Biochemist: Which surface of the target, a bacterial acylphosphatase, does this nanobody cover?

The target: MARKRVVTRVEGMVQGVYFRDYAQKEARGLDLSGWVRNRPDGTVEVVLEGEAEKVELMLAWLHTGSPQAEVKEVQVTEEQPLGDKTAFAIRYN

The starting nanobody: QVQLQESGGGLVQPGGSLRLSCAASGFTFSDSVMSWVRQAPGEGREWVSSILVDSGSSYYADSVKGRFTIARDNVKNTLYLLMDSLKSDDTAVYYCARHSPGSYNMSWGQGTQVTVSS

Structure prediction before any mutation:
């Protein structure tokens, strides 16, 4: 019911392991808006907005990530929801 | 202090069944999203299933859908994973994990070994 928006940074062996493709599949299956992108420091940025309990499920998934990922930490910052209703997407720099 | 203790693992033949349990203490169990995560030898961790605080909301990885059932008992503060039709690919250490509403911390148990072998 309540909406939530979070910005996350996923740390570990998380680039070059199809993390973004798996994240898109999971987030779209949960009807979440936002994006995933690689950052130059080797982390993956994941922004999520949607129903609060669905955001919590996606956060739980981010701690495991794609099958070949080794997630060491997920840093989370909560933001005010923007009313984003667009489909979750992979972003490129 | 969050404590999660898994049990119920063991050696089972393909096609067999097991029930895993996770005894929880040190937090309000009924307010937490709970998950099962597994790790096979030499592989990364794989999310298996999650159950929300509201009744009946359970989610499963495609690899286990239709074979595994997650359940919670908020009176006993216990999380369950009922595993049917086990396959060799299900061989892994299974971890109980807690993720509270409004908190971004994940707590993990020590894990219980499940081995599916003929």
């Amino acid at each position: 019911m309540a909406r939530k928006r979070v910005v996350t940074r996923v740390e570990g062996m998380v680039q070059g392991v199809y993390f973004r493709d798996y994240a898109q599949k999971e987030a779209r299956g949960l009807d979440l808006s936002g994006w995933v992108r690689n950052r130059p420091d080797g982390t993956v940025e994941v922004v999520l907005e949607g129903e609060a309990e669905k955001v919590e499920l996606m956060l739980a998934w981010l701690h495991t990530g794609s099958p070949q990922a080794e997630v060491k930490e997920v840093q989370v910052t909560e933001e005010q929801p923007l009313g984003d209703k667009t489909a979750f997407a992979i972003r490129y720099n | 202090q969050v404590q999660l203790q898994e049990s119920g693992g063991g050696l089972v033949q393909p096609g067999g069944s097991l029930r895993l349990s996770c005894a929880a203490s040190g937090f309000t169990f009924s307010d937490s999203v709970m998950s099962w995560v597994r790790q096979a030898p030499g592989e990364g961790r794989e999310w298996v299933s999650s159950i929300l605080v509201d009744s009946g909301s359970s989610y499963y990885a495609d690899s286990v859908k239709g074979r595994f059932t997650i359940a919670r008992d908020n009176v006993k503060n216990t999380l369950y994973l009922l595993m049917d039709s086990l396959k060799s690919d299900d061989t892994a250490v299974y971890y109980c994990a807690r993720h509270s509403p409004g908190s971004y911390n994940m707590s993990w148990g020590q894990g219980t070994q499940v081995t599916v072998s003929s």

Structural biologist: Mainly a helical face, where target Leu57, Leu59, Ala60 and Trp61 form a hydrophobic patch beside the acidic Glu53 and Glu56. All structures and outcomes here are computed, not measured. Numbering runs sequentially along each chain, without an antibody scheme.

Biochemist: Take that nanobody as the baseline. Does giving it tyrosine in place of Gly102 and serine in place of Tyr104 make the association less stable?

Structural biologist: Yes, it is predicted to be less stable. In CDR3, Gly102 only grazes target Glu56, but Tyr104 rests against target Leu59 and Val76 and hydrogen-bonds to Glu78. Serine probably cannot span that distance, though the mutant has no reliable pose and either mutation could be responsible.

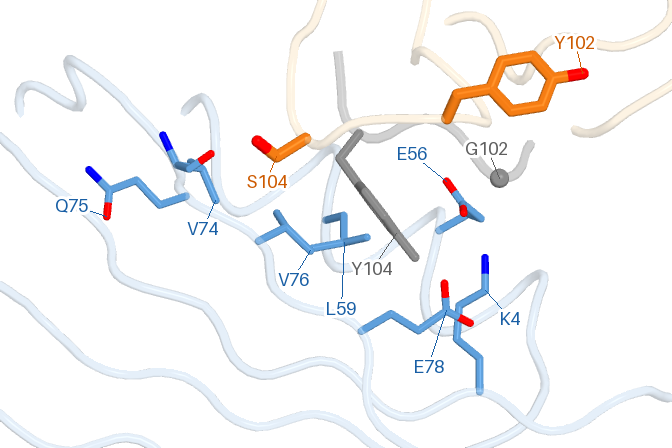
Tyrosine in place of Gly102 and serine in place of Tyr104, with old side chains gray, new ones orange, and target residues including Glu56, Leu59, Val76 and Glu78 blue. In every panel, a dashed line is a polar contact in that particular model; the text goes by what most predictions agree on, which may be fewer bonds.

Biochemist: Should I expect tyrosines in place of Asp54 and Ser103 to leave binding intact, or change it?

Structural biologist: Change it, for the worse, in the prediction. Asp54 in CDR2 sits near the like charge of target Glu53, and Ser103 in CDR3 brushes target Glu56. Added bulk may outweigh any relief from repulsion, but neither ring can be placed with confidence.

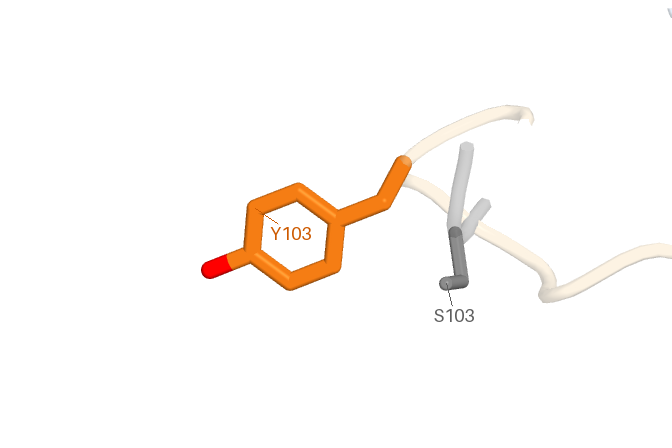
Tyrosine in place of Ser103, overlaid on the baseline pose, with no target residue close enough to draw.

Biochemist: With leucine in place of Pro101, would binding suffer?

Structural biologist: Yes, predicted binding suffers. Pro101 in CDR3 hardly reaches target Glu56, and the leucine's position is uncertain, so contacts don't explain the loss.

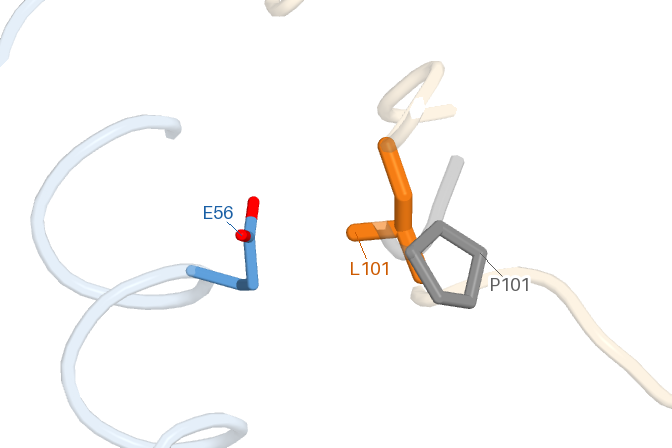
Leucine in place of Pro101, with target Glu56.

Biochemist: With leucine in place of Gly102, would you call the binder stronger or weaker?

Structural biologist: Neither; it is predicted to be comparable. Glycine skims target Glu56, and leucine finds no lasting partner, so its hydrophobic surface apparently goes unused. The baseline stays.

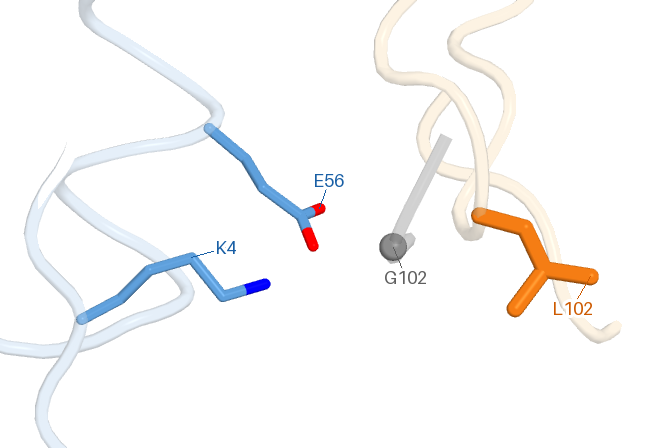
Leucine in place of Gly102, with target Lys4 and Glu56.

Biochemist: If alanine in place of Ser35 and threonine in place of Ser100 were the only differences, would binding remain the same?

Structural biologist: No, it is expected to decrease. Ser35 in CDR1 lightly touches target Ala60, as Ser100 in CDR3 does target Glu56. Both mutations are conservative, and without a dependable pose the cause is unclear.

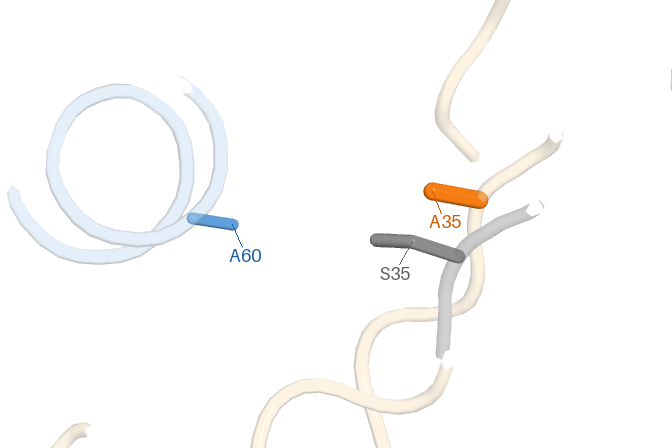
Alanine in place of Ser35, with target Ala60.

Biochemist: Do phenylalanine in place of Ser35 and lysine in place of Ser100 make the association less stable?

Structural biologist: Yes, modelled stability falls. Phenylalanine near target Ala60 and lysine near target Glu56 sound complementary, but no convincing arrangement emerges. There may be little room where those small serines sit.

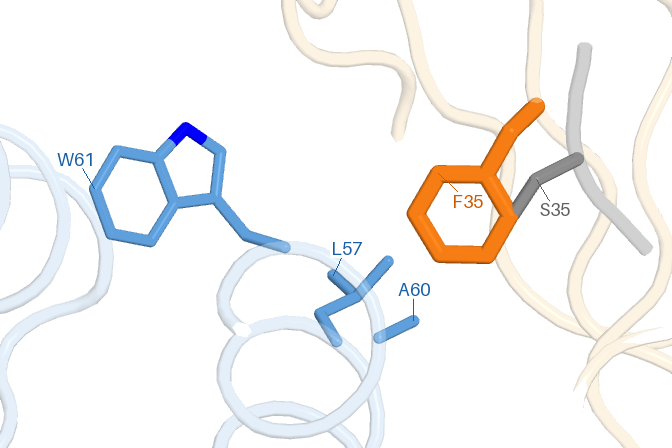
Phenylalanine in place of Ser35, with target Leu57, Ala60 and Trp61.

Biochemist: Should glycine in place of Pro101 leave binding intact, or change it?

Structural biologist: Change it, for the worse, as computed. There is only a faint contact with target Glu56 to lose, and the new pose is unresolved. Since leucine also does worse, proline's rigidity may help shape this baseline's loop.

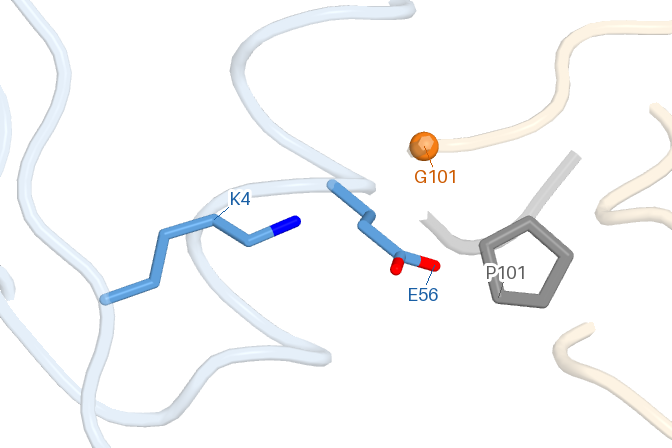
Glycine in place of Pro101, with target Lys4 and Glu56.

Biochemist: With phenylalanine in place of Asp54, would binding suffer?

Structural biologist: Yes, it is predicted to suffer. The negative charge beside target Glu53 goes, yet no trustworthy pose results. As with the tyrosine mutant, an aromatic ring may be a poor match for this acidic edge.

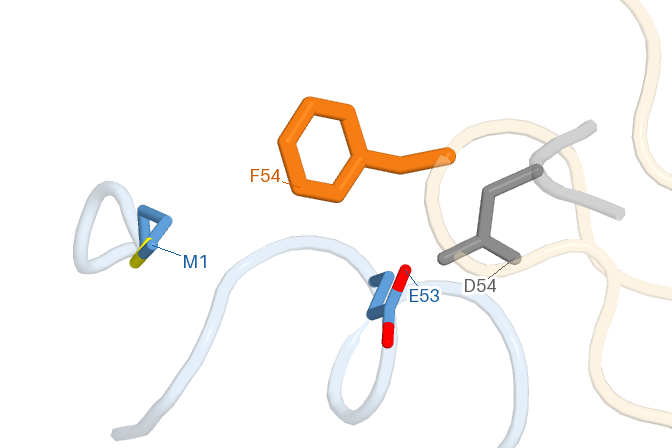
Phenylalanine in place of Asp54, overlaid on the baseline pose, with target Met1 and Glu53.

Biochemist: Does isoleucine in place of Tyr104 give a stronger or weaker binder?

Structural biologist: Weaker, by prediction. Its contacts are uncertain, but isoleucine lacks both the flat ring that covers target Leu59 and Val76 and the hydroxyl that reaches Glu78. Hydrophobicity alone seems insufficient.

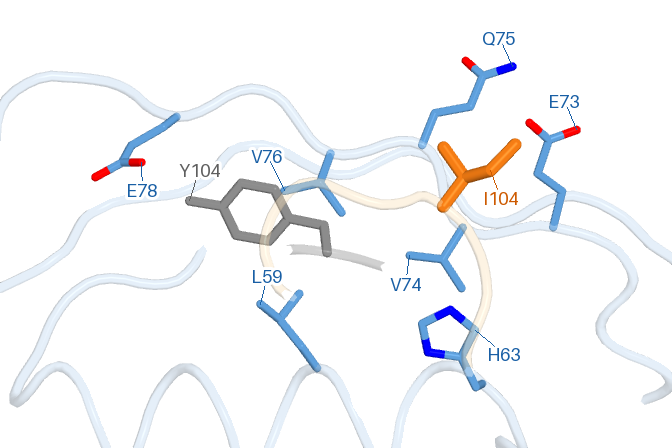
Isoleucine in place of Tyr104, overlaid on the baseline pose, with target residues including Leu59, Val76 and Glu78.

Biochemist: With only asparagine in place of Ser100 and aspartate in place of Met106, would binding remain the same?

Structural biologist: No, computed binding drops sharply. Ser100 merely brushes target Glu56, whereas Met106 in CDR3 lies against target Ala60 and His63. Burying a carboxylate there could be costly, but the pose is unsettled and asparagine may share the blame.

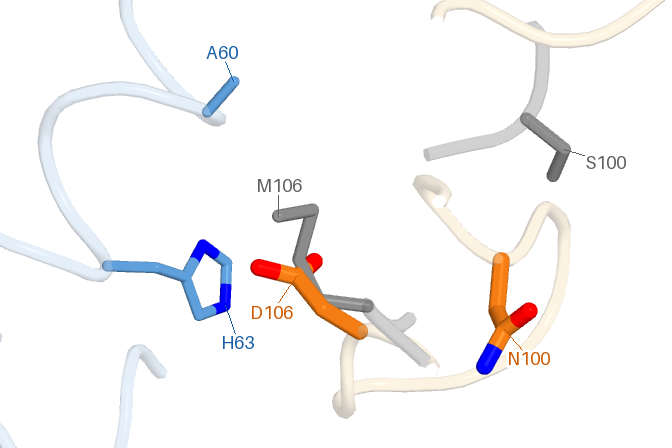
Asparagine in place of Ser100 and aspartate in place of Met106, overlaid on the baseline pose, with target Ala60 and His63.

Biochemist: Do glutamate in place of Ser35 and phenylalanine in place of Ser103 make the association less stable?

Structural biologist: Yes, far less stable in the prediction. The serines just reach target Ala60 and Glu56, respectively, and their replacements have no clear placement. Charge near the hydrophobic patch, bulk in CDR3, or both could be responsible.

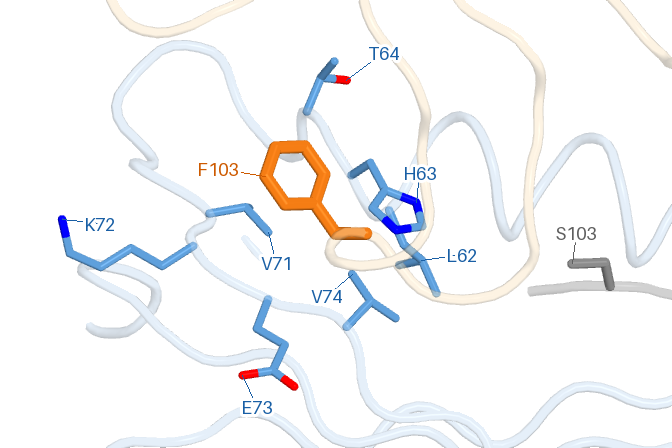
Phenylalanine in place of Ser103, overlaid on the baseline pose, with target residues including His63, Thr64 and Glu73.

Biochemist: Should I expect glycine in place of Met106 to leave binding intact?

Structural biologist: No, expect a change for the worse. The modelled pose is doubtful, but glycine has no side chain to lay against target Ala60 and His63. This single mutation suggests that methionine's packing matters.

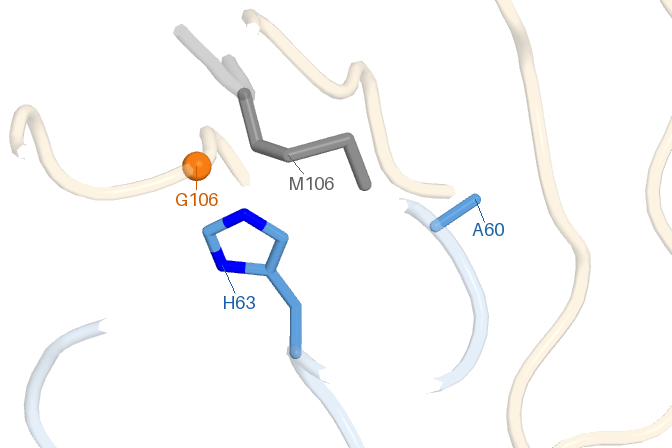
Glycine in place of Met106, with target Ala60 and His63.

Biochemist: With phenylalanine in place of Ser50 and aspartate in place of Tyr104, would binding suffer?

Structural biologist: Yes, predicted binding suffers badly. Ser50 in CDR2 grazes target Leu57, where a ring might crowd. Aspartate gives up tyrosine's packing and could repel target Glu78. Without a reliable pose, neither explanation is established.

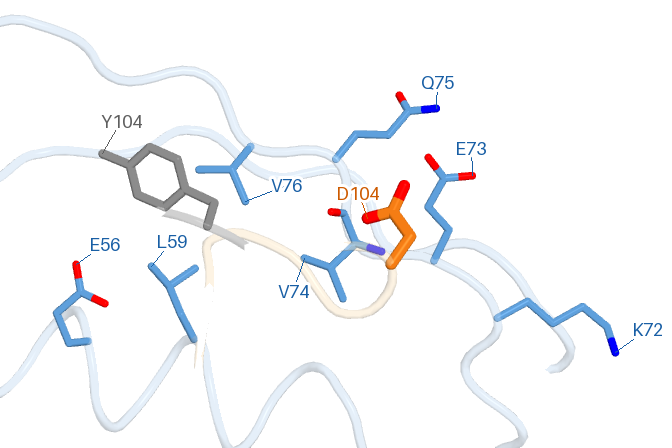
Aspartate in place of Tyr104, overlaid on the baseline pose, with target residues including Glu56, Leu59 and Val76.

Biochemist: With lysine in place of Asn105, is the binder stronger or weaker?

Structural biologist: Stronger, as modelled, and this mutant becomes the baseline. Neither residue makes a persistent target contact from this CDR3 position, so contacts don't explain the gain. Longer-range attraction to the target's acidic residues is one possibility.

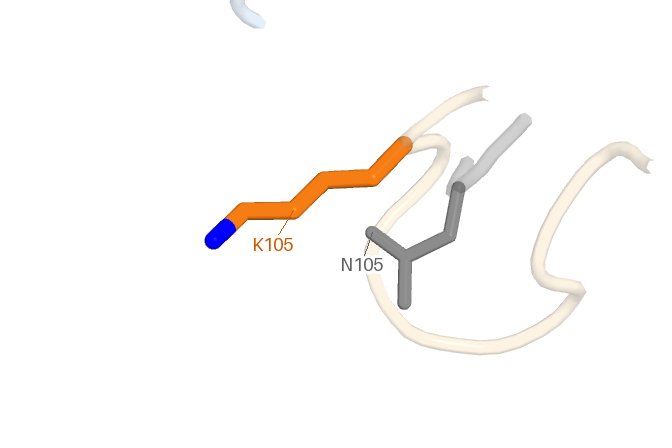
Lysine in place of Asn105, with no target residue close enough to draw.

Biochemist: If isoleucine in place of Tyr104 were the only difference from this new baseline, would binding remain the same?

Structural biologist: No, it is predicted to decrease greatly. Here Tyr104 hydrogen-bonds to target Lys4 and Glu78, covers Leu59 and Val76, and makes a backbone hydrogen bond with target His63. Isoleucine again has no secure placement, and its side chain cannot form hydrogen bonds.

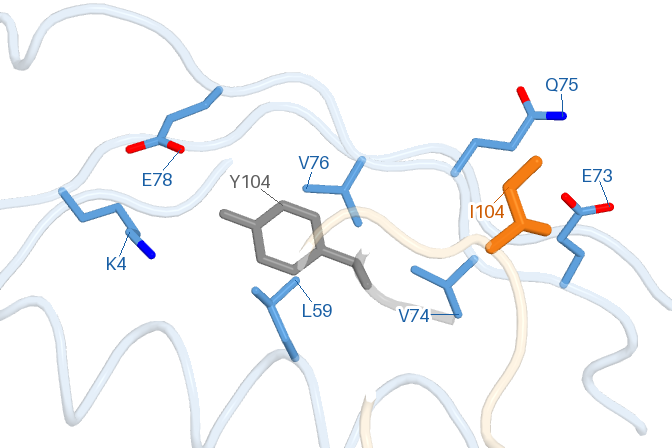
Isoleucine in place of Tyr104, overlaid on the baseline pose, with target residues including Lys4, Leu59, Val76 and Glu78.

Biochemist: Does isoleucine in place of Ser57 make the association less stable?

Structural biologist: No, the computed association becomes more stable. Ser57 in CDR2 has no regular partner, while isoleucine leans on target Glu53, plausibly using the glutamate's nonpolar stem. Meanwhile, binder Tyr104 gains packing against target Glu56 but loses its Val76 contact and Glu78 hydrogen bond. Ile57 joins Lys105 in the baseline.

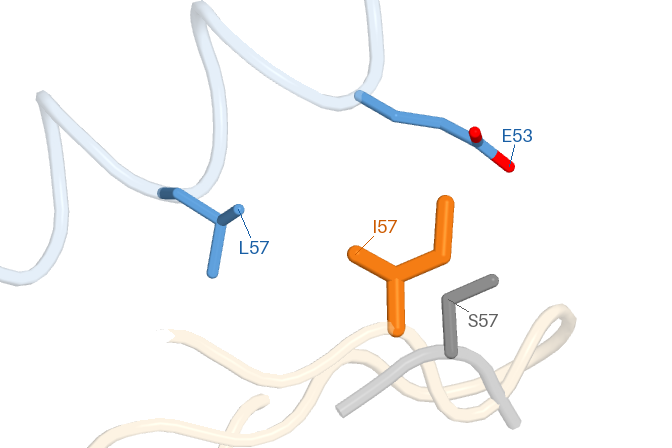
Isoleucine in place of Ser57, with target Glu53 and Leu57.

Biochemist: Should I expect leucines in place of His99 and Pro101 to leave binding intact, or change it?

Structural biologist: Change it, much for the better, in the prediction. In this baseline's CDR3, His99 rests on target Ala60 and Pro101 has no consistent contact. Leu99 covers both target Leu59 and Ala60, while Leu101 lies against target Glu56. Binder Val33 also gains packing against target Glu56 and Ala60. Binder Tyr59 trades its contact with target Leu57 for a hydrogen bond to the backbone of target Glu26, and binder Tyr104 leaves Glu56.

Broader nonpolar coverage of the helix may explain the gain. Leu101 alone does worse in the starting nanobody, so its effect may depend on its neighbours, or Leu99 may outweigh its cost. Both enter the baseline.

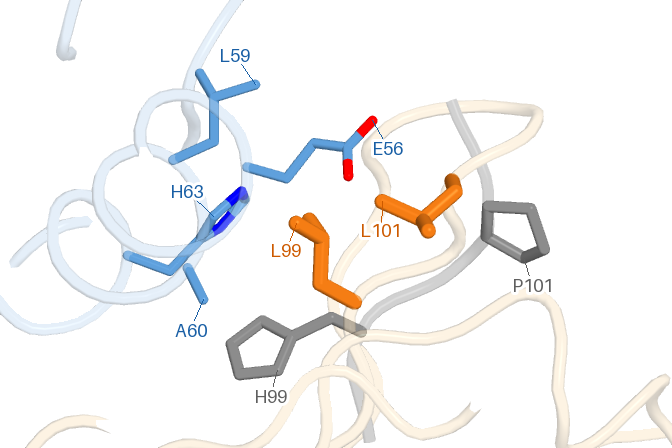
Leucines in place of His99 and Pro101, with target Glu56, Leu59, Ala60 and His63.

Biochemist: With lysine in place of Leu52, would binding suffer?

Structural biologist: No, it is predicted to hold steady. Leu52 in CDR2 sits against target Glu53 and Leu57. Lysine forms salt bridges with target Glu53 and Glu56 and lies along the latter, but loses the Leu57 contact, while binder Asp54 comes near the like charge of Glu53. These effects, and the cost of stripping water from charges, may cancel. The baseline keeps leucine.

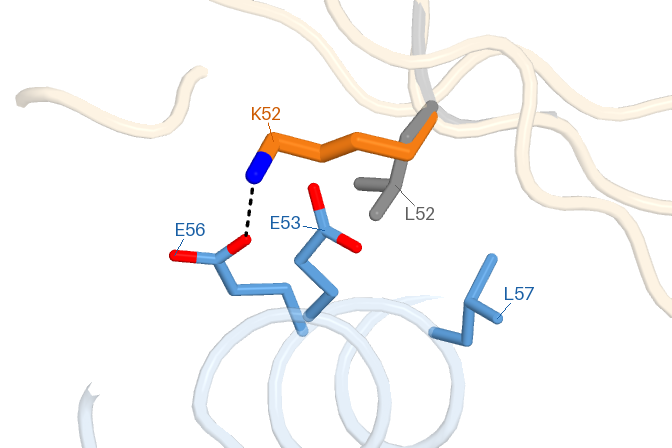
Lysine in place of Leu52, with target Glu53, Glu56 and Leu57.

Biochemist: Which design ranks best overall?

Structural biologist: The one carrying Ile57, Leu99, Leu101 and Lys105. It is predicted to bind far better than the start, with a confidently modelled interface.

Its sequence: QVQLQESGGGLVQPGGSLRLSCAASGFTFSDSVMSWVRQAPGEGREWVSSILVDSGISYYADSVKGRFTIARDNVKNTLYLLMDSLKSDDTAVYYCARLSLGSYKMSWGQGTQVTVSS

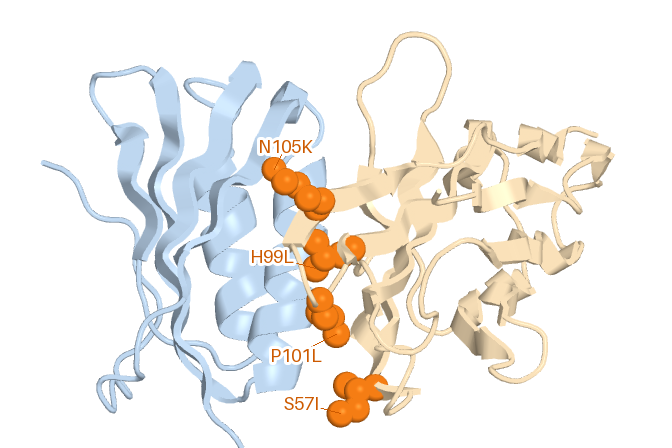
The whole final complex, with the target pale blue, the binder pale orange, and side chains that differ from the start as orange spheres.

Biochemist: So what does this target want from a binder?

Structural biologist: The predictions favor nonpolar coverage of its helix: binder Leu99 over target Leu59 and Ala60, paired with Leu101 against target Glu56, plus Met106 over target Ala60 and His63 and Ile57 against target Glu53. They favor tyrosine at binder position 104, whose ring covers target Leu59 and Val76 in the final model while it hydrogen-bonds to Lys4 and Glu78. Lysine is preferred at binder position 105, and in that model it forms a salt bridge with target Glu73. The framework adds Trp47 against target Trp61 and Thr64, and Asp62 paired with target Lys25.

The predictions argue against replacing binder Tyr104 or Met106 with small or acidic residues, against isoleucine at 104, and against aromatics at 54. Mutants at binder Ser35, Ser50, Ser100 and Ser103 all fare worse, though each carries two mutations. Extra salt bridges from position 52 bring no predicted gain, so even beside the target's glutamates, a well-fitting aliphatic side chain can serve as well as an opposite charge.